# Reading a minibinder interface on phosphoglycerate mutase

The target, phosphoglycerate mutase from Xanthomonadales: MKQRHWVLLRHAHAEATSQNGADADRPLSLRGLSEAKAVATWLRTELKGRTPRLLSSPAARALATAQAVAETLGIAVRPEPKIFDATPGELLAILNDQGTDGVTVLVGHNPGIEQAVALLAEGRSDEYRGMPTASVAWFTVPDGLVEPGAAPLHSYWSP

The starting binder, 84 residues long: GPSRAERAIEEMSAELERGELAPESPEELAAEFRRRLPMLSEEEVERHAGAVFRSDDASPHEHAQYLKSILENLLERARRERRQ

A model of the two together, with the target as the first chain:
């Protein structure tokens, strides 16, 4: 049976402001740089030699998190503007469009990321579970349409 | 047509989009919920206001995104209840 792996990663910790005041340009903090390295190392181990598709919001904090993963794995980041400010439904649609098998890592933001995780695991996007920076929710997803609450959570990890 | 709750939620959403609704604390947001959405219980008010400010590293943009998400969920719920 074909399986897809959907790996939802919240970007690592970011500075509260950017030099130009734009939210999209907030850089990773020193803590965030450490978190990004930690999650990249964890992903390399958990991927077990598989090569994922690596999608990221274009926001600086998400790209920098994704870049740490990309450098550790020796792959490229695919920026996806639709991830920035995405609803949980939009995030699931992006993941669903990535094919019928293999691993997709999507680097995004709360609340969209935590709500997508809740929708997949519990069937409800209005639960406020909290998902810390650089946390990962890894789902094994059957081929076909995904029903809310029907995706097995393979693992959850936080730095 | 839209219920009283639906109109109030839509007004809050429009103000949020225009940058006219920008609470700076959970207490300020809870007060806005109580004033504008009297149908919400105190538990709901505190839960929603707390959720917006739960993360200590959230920017004003991220506060707005959390609030937008809450208002969208409340609007969907109000629409379902009107149809029943």

The target's site has a basic patch (R10, R26, R31, R61), acidic groups (D23, D85, E114, D126) and ring surfaces (F84, P111, Y128). The binder meets it with helix 3, helix 4 and the loop between them. Every structure and binding change here comes from a computational model, and none is measured.

## 1. R47->L and Q65->K

Problem: Binder R47, in helix 3, packs on target Y128. Q65, in helix 4, lies against target D85 and P111. After both replacements, how well is the binder predicted to bind?

Solution: Probably less well than before, so the starting design remains the current lead. L47 still touches Y128, while K65 gains a salt bridge to D85 and a hydrogen bond to the target's F84 backbone but leaves P111. These contacts do not readily explain the decline.

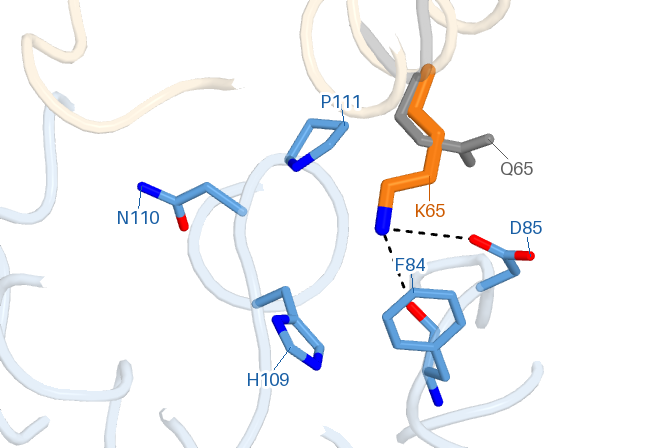
Q65->K near target F84, D85 and P111, with the old side chain gray, the new one orange and target residues blue. Only one of the repeated predictions is pictured each time, with dashes for its possible hydrogen bonds; the text counts only contacts that most of the models share.

## 2. A51->Y and D57->Y

Problem: Binder A51, in helix 3, rests on target Y128. Loop residue D57 forms a salt bridge with target R10 and touches H13. What is the expected effect of two tyrosines?

Solution: They are expected to diminish binding, and neither is kept. The pose shifts: Y51 hydrogen-bonds to target E114, Y57 finds no steady partner, and binder R47, H48 and I70 lose contacts with Y128. Added bulk, lost charge or both may be responsible.

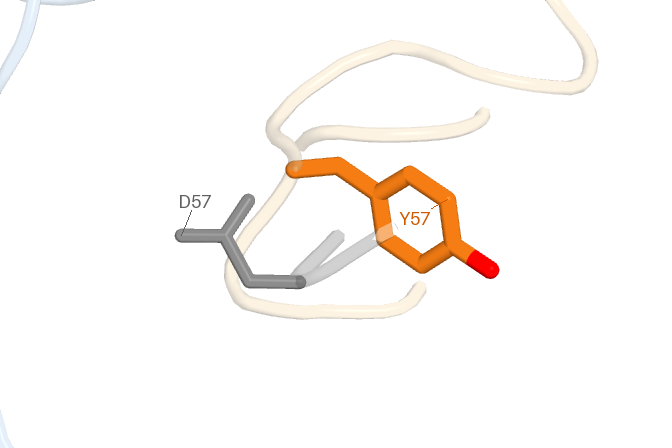
D57->Y, with the old binder laid onto the new pose and no target residue close enough to draw.

## 3. E62->D and N73->L

Problem: In binder helix 4, E62 pairs with target R26 and R61, while N73 grazes target S125 and D126. Do these replacements impair predicted binding?

Solution: No, they improve it, making this variant the current lead. D62 keeps both salt bridges, despite lying near the like-charged target D23, and L73 packs on D126. Binder S55 now bonds to target R10, and binder D56 to target H13 and R31, although Q65 leaves P111. The shorter acid may let the loop settle closer.

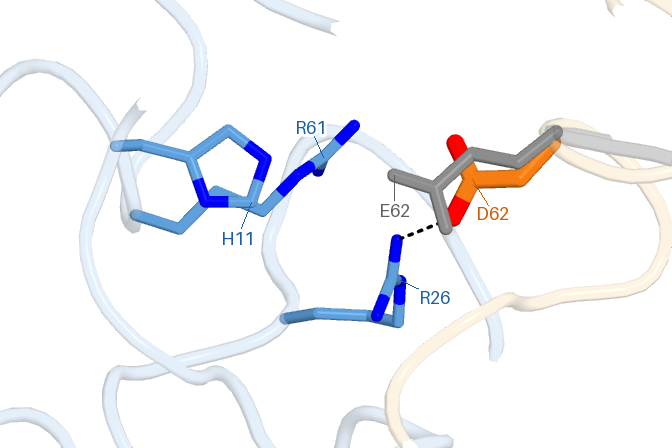
E62->D beside target H11, R26 and R61.

## 4. D57->F and S69->Y

Problem: Binder D57 now engages target R10, H13, A14 and R26. S69, in helix 4, hydrogen-bonds to target Q115. Does this variant represent a predicted improvement?

Solution: No, a large regression, and it is discarded. The model cannot place the binder reliably. Large rings may fit poorly where small polar groups made hydrogen bonds.

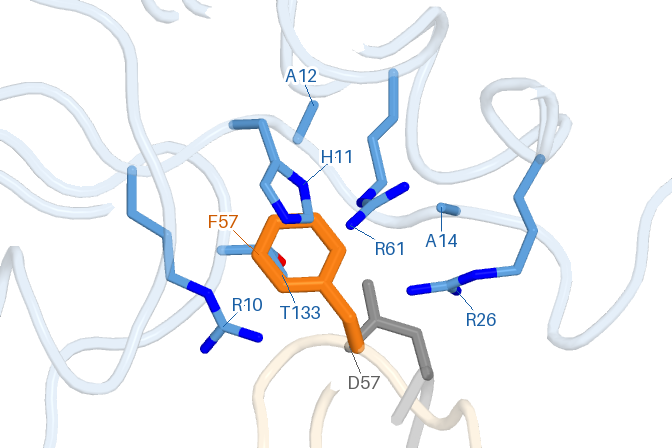
D57->F laid onto the earlier design's pose, near target R10, A14 and R26.

## 5. L73->N

Problem: Binder L73 packs on target D126. If asparagine returns, does predicted binding go down?

Solution: No, it holds roughly steady, and the current lead keeps L73. N73 only brushes target Q115, S125 and D126. Since this variant retains D62, that replacement probably supplied the gain in variant 3.

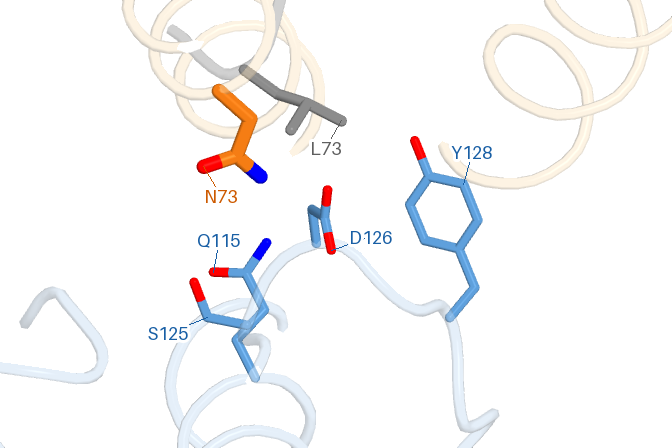
L73->N near target Q115, S125, D126 and Y128.

## 6. M39->F and H48->F

Problem: Binder M39, in a loop, has no steady target contact, while H48, in helix 3, packs on target Y128. In the model, do two phenylalanines tighten or loosen the complex?

Solution: They tighten the modelled complex, and both enter the current lead. F39 stays away from the target and F48 packs on Y128. New hydrogen bonds link binder R47 to the target's D126 backbone, and binder R54 and S69 to Y128, though D62 loses target R61. A less polar ring may seat Y128 better, but an indirect contribution from F39 cannot be excluded.

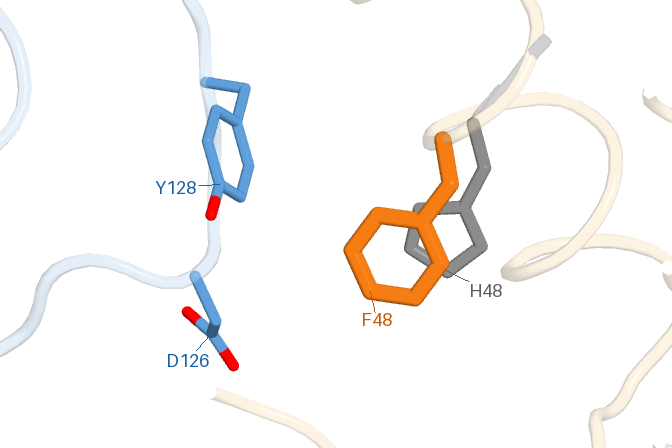
H48->F beside target D126 and Y128.

## 7. H61->K and L73->H

Problem: Binder H61, in helix 4, packs against target D23, F84 and D85 and hydrogen-bonds to D85. L73 touches target D126. How well is this variant predicted to bind?

Solution: Probably far less well, so it is set aside. No dependable pose emerges. Lysine might seem suited to two aspartates, but it lacks histidine's flat ring. H73 could also be at fault.

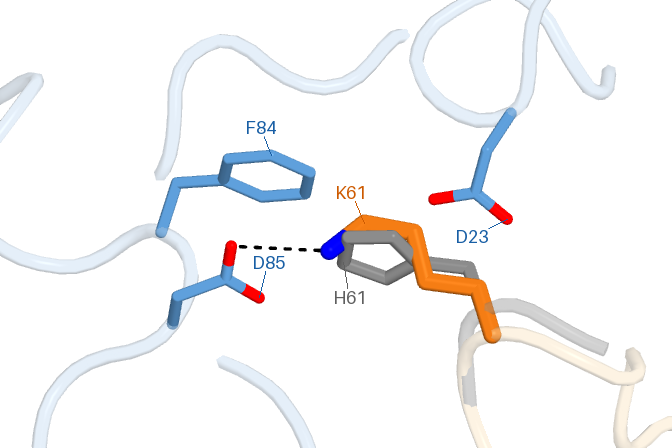
H61->K among target D23, F84 and D85.

## 8. L73->N

Problem: Binder L73 still rests on target D126, now with F39 and F48 in place. What is the expected effect of restoring asparagine?

Solution: It is expected to enhance binding greatly, and this becomes the current lead. N73 hydrogen-bonds to target Y128 and the S125 backbone, while binder R54 gains packing on target G130. The same replacement made little difference in variant 5, so the phenylalanines may have positioned the interface for the amide to reach its partners.

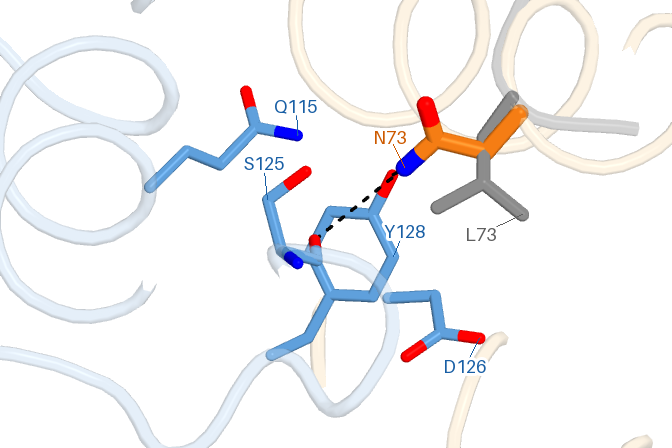
L73->N alongside target Q115, S125, D126 and Y128.

## 9. Y66->I and I70->V

Problem: In binder helix 4, Y66 hydrogen-bonds to target N110 and E114 and packs on both, plus P111 and Y128. I70 also contacts Y128. Do smaller side chains impair predicted binding?

Solution: Yes, it is impaired, and the current lead stands. V70 preserves the Y128 contacts, but I66 touches only P111. Binder R54 loses target E114, though D62 regains target R61. Losing tyrosine's ring and hydroxyl is the likelier cause.

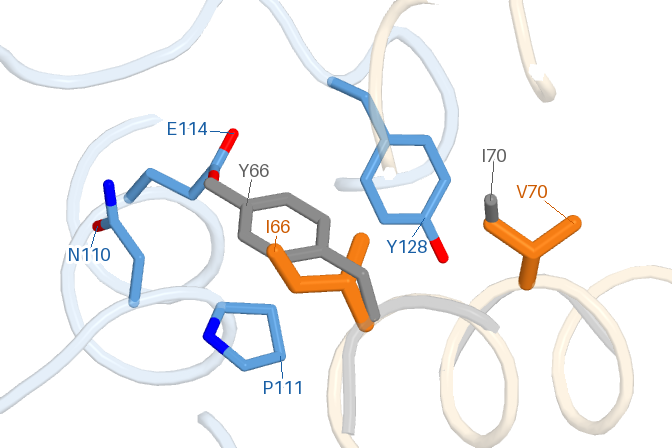
Y66->I and I70->V near target N110, P111, E114 and Y128.

## 10. D57->P and Y66->W

Problem: Binder D57 ties the loop to target R10, A14 and R26, while Y66 bonds to target N110 and E114. Is this variant a predicted improvement?

Solution: No, a severe regression, and it is dropped. The binder's placement becomes uncertain. Proline lacks both the charge and a backbone NH, while tryptophan is bulkier and has no hydroxyl, so either could be disruptive.

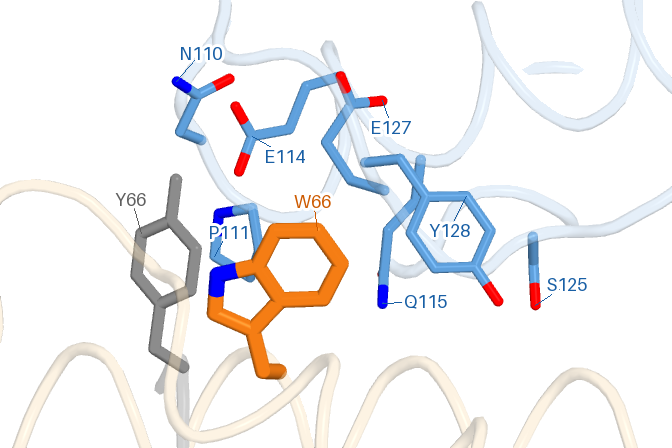
Y66->W near target N110, P111, E114 and Y128.

## 11. S69->M and N73->Q

Problem: Binder S69 touches target P111 and hydrogen-bonds to Q115 and Y128. N73 bonds to target S125 and Y128. If both are lengthened, does predicted binding go down?

Solution: Yes, it drops sharply, leaving the current lead unchanged. The model settles on no trustworthy arrangement. Methionine removes a hydroxyl and glutamine moves the amide outward, which may upset closely spaced hydrogen bonds.

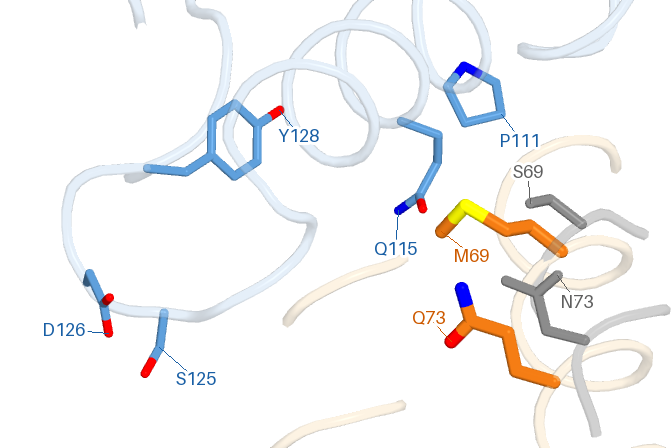
S69->M and N73->Q near target Q115, S125 and Y128.

## 12. A51->L and I70->L

Problem: Binder A51 and I70 pack on target Y128 from helices 3 and 4. In the model, do two leucines tighten or loosen the complex?

Solution: They loosen the modelled complex considerably and are not retained. L51 touches Y128, but L70 has no lasting contact. Binder F48 and R54 lose Y128, and R47 loses target D126. This snug niche seems to need the right shape as well as hydrophobicity.

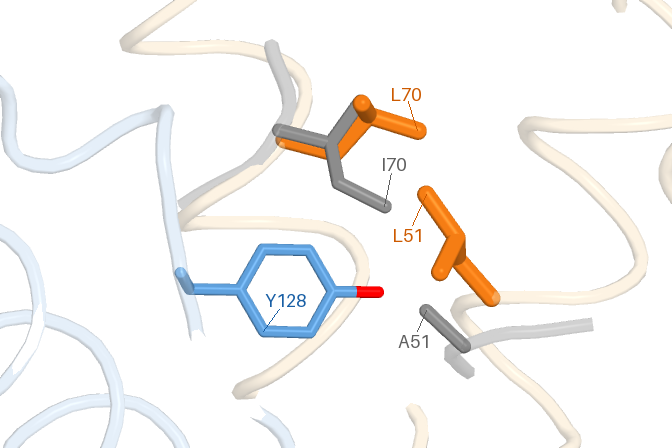
A51->L and I70->L around target Y128.

## 13. H61->R and Q65->L

Problem: Binder H61 sits against target D23, F84 and D85, and Q65 also packs on D85. How well is this variant predicted to bind?

Solution: Probably much less well, so the current lead stays. No convincing pose is found. Arginine may be too long for the histidine's space, and leucine puts a nonpolar group beside an acid.

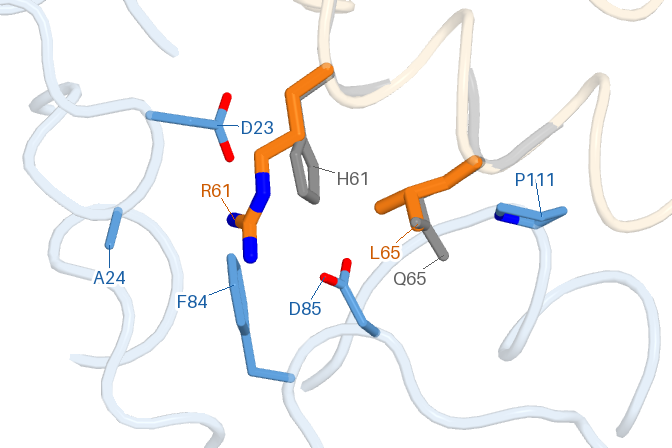
H61->R and Q65->L laid onto the earlier design's pose, near target D23, F84 and D85.

## 14. D57->P

Problem: Binder D57 pairs with target R10, packs on H13 and A14, and hydrogen-bonds to A14 and R26. What is the expected effect of proline alone?

Solution: It is expected to diminish binding greatly and is not adopted. P57 packs on target H13, A14 and A16, but the salt bridge and hydrogen bonds vanish. Binder S55 also loses target R10, and R54 loses E114 and G130. Packing apparently cannot replace this polar anchor, and proline may also distort the loop.

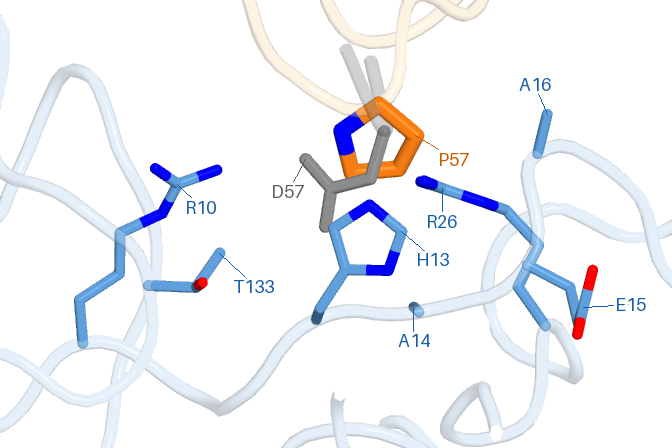
D57->P near target R10, H13, A14, A16 and R26.

## 15. H61->R and Y66->F

Problem: Binder H61 hydrogen-bonds to target D85, and Y66 to target N110 and E114. Do these replacements impair predicted binding?

Solution: Yes, severely, and neither is carried forward. The model gives no reliable placement. Phenylalanine lacks the bonding hydroxyl, but arginine at 61 also accompanied a large decline in variant 13, so the causes cannot be separated.

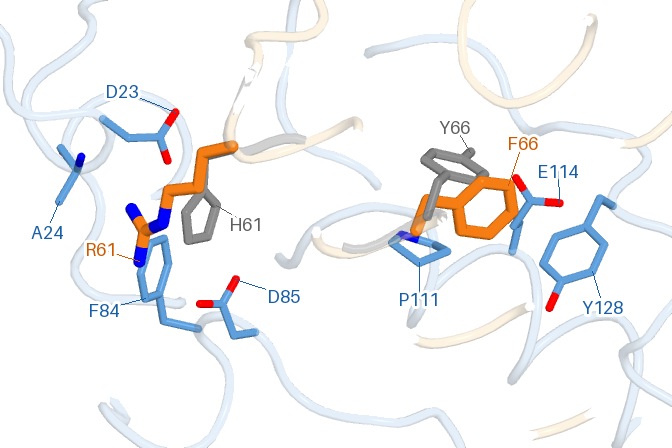
Y66->F and H61->R laid onto the earlier design's pose, near target D23, D85, E114 and Y128.

## What the predictions favor

Variant 8 is the best overall, with a confidently modelled interface and far better predicted binding than the start. It carries M39->F, H48->F and E62->D, with the original N73 restored.

Its sequence: GPSRAERAIEEMSAELERGELAPESPEELAAEFRRRLPFLSEEEVERFAGAVFRSDDASPHDHAQYLKSILENLLERARRERRQ

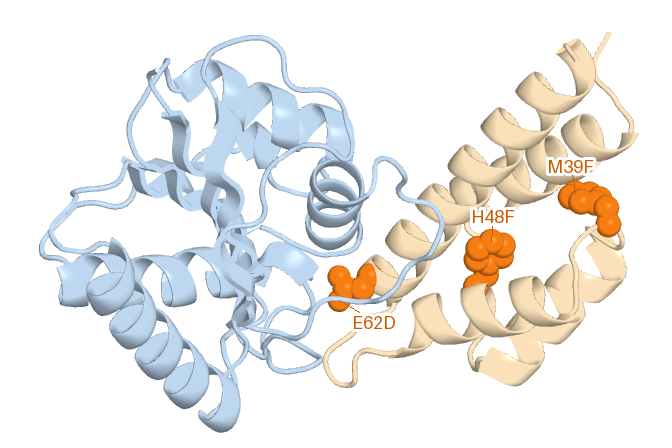
The final complex, with the target pale blue, the binder pale orange and side chains that differ from the start as orange spheres.

At the target's basic patch, the predictions favor short acids. Binder D57 has the clearest support, pairing with R10, while D56 meets R31 and D62 meets R26.

Around target Y128, they favor a fitted hydrophobic cradle of binder F48 (tested together with F39), A51 and I70, edged by the small polar S69 and N73. Binder R47 and R54 add hydrogen bonds to the target's backbone. Rings that can also hydrogen-bond appear suited to positions 61 and 66: histidine against target F84 and D85, and tyrosine against target N110 and E114.

The predictions disfavor removing the acid at binder position 57. On the weaker evidence of paired replacements, they also argue against bulk at 51 or 69, long basic side chains at 61, and giving up the tyrosine at 66.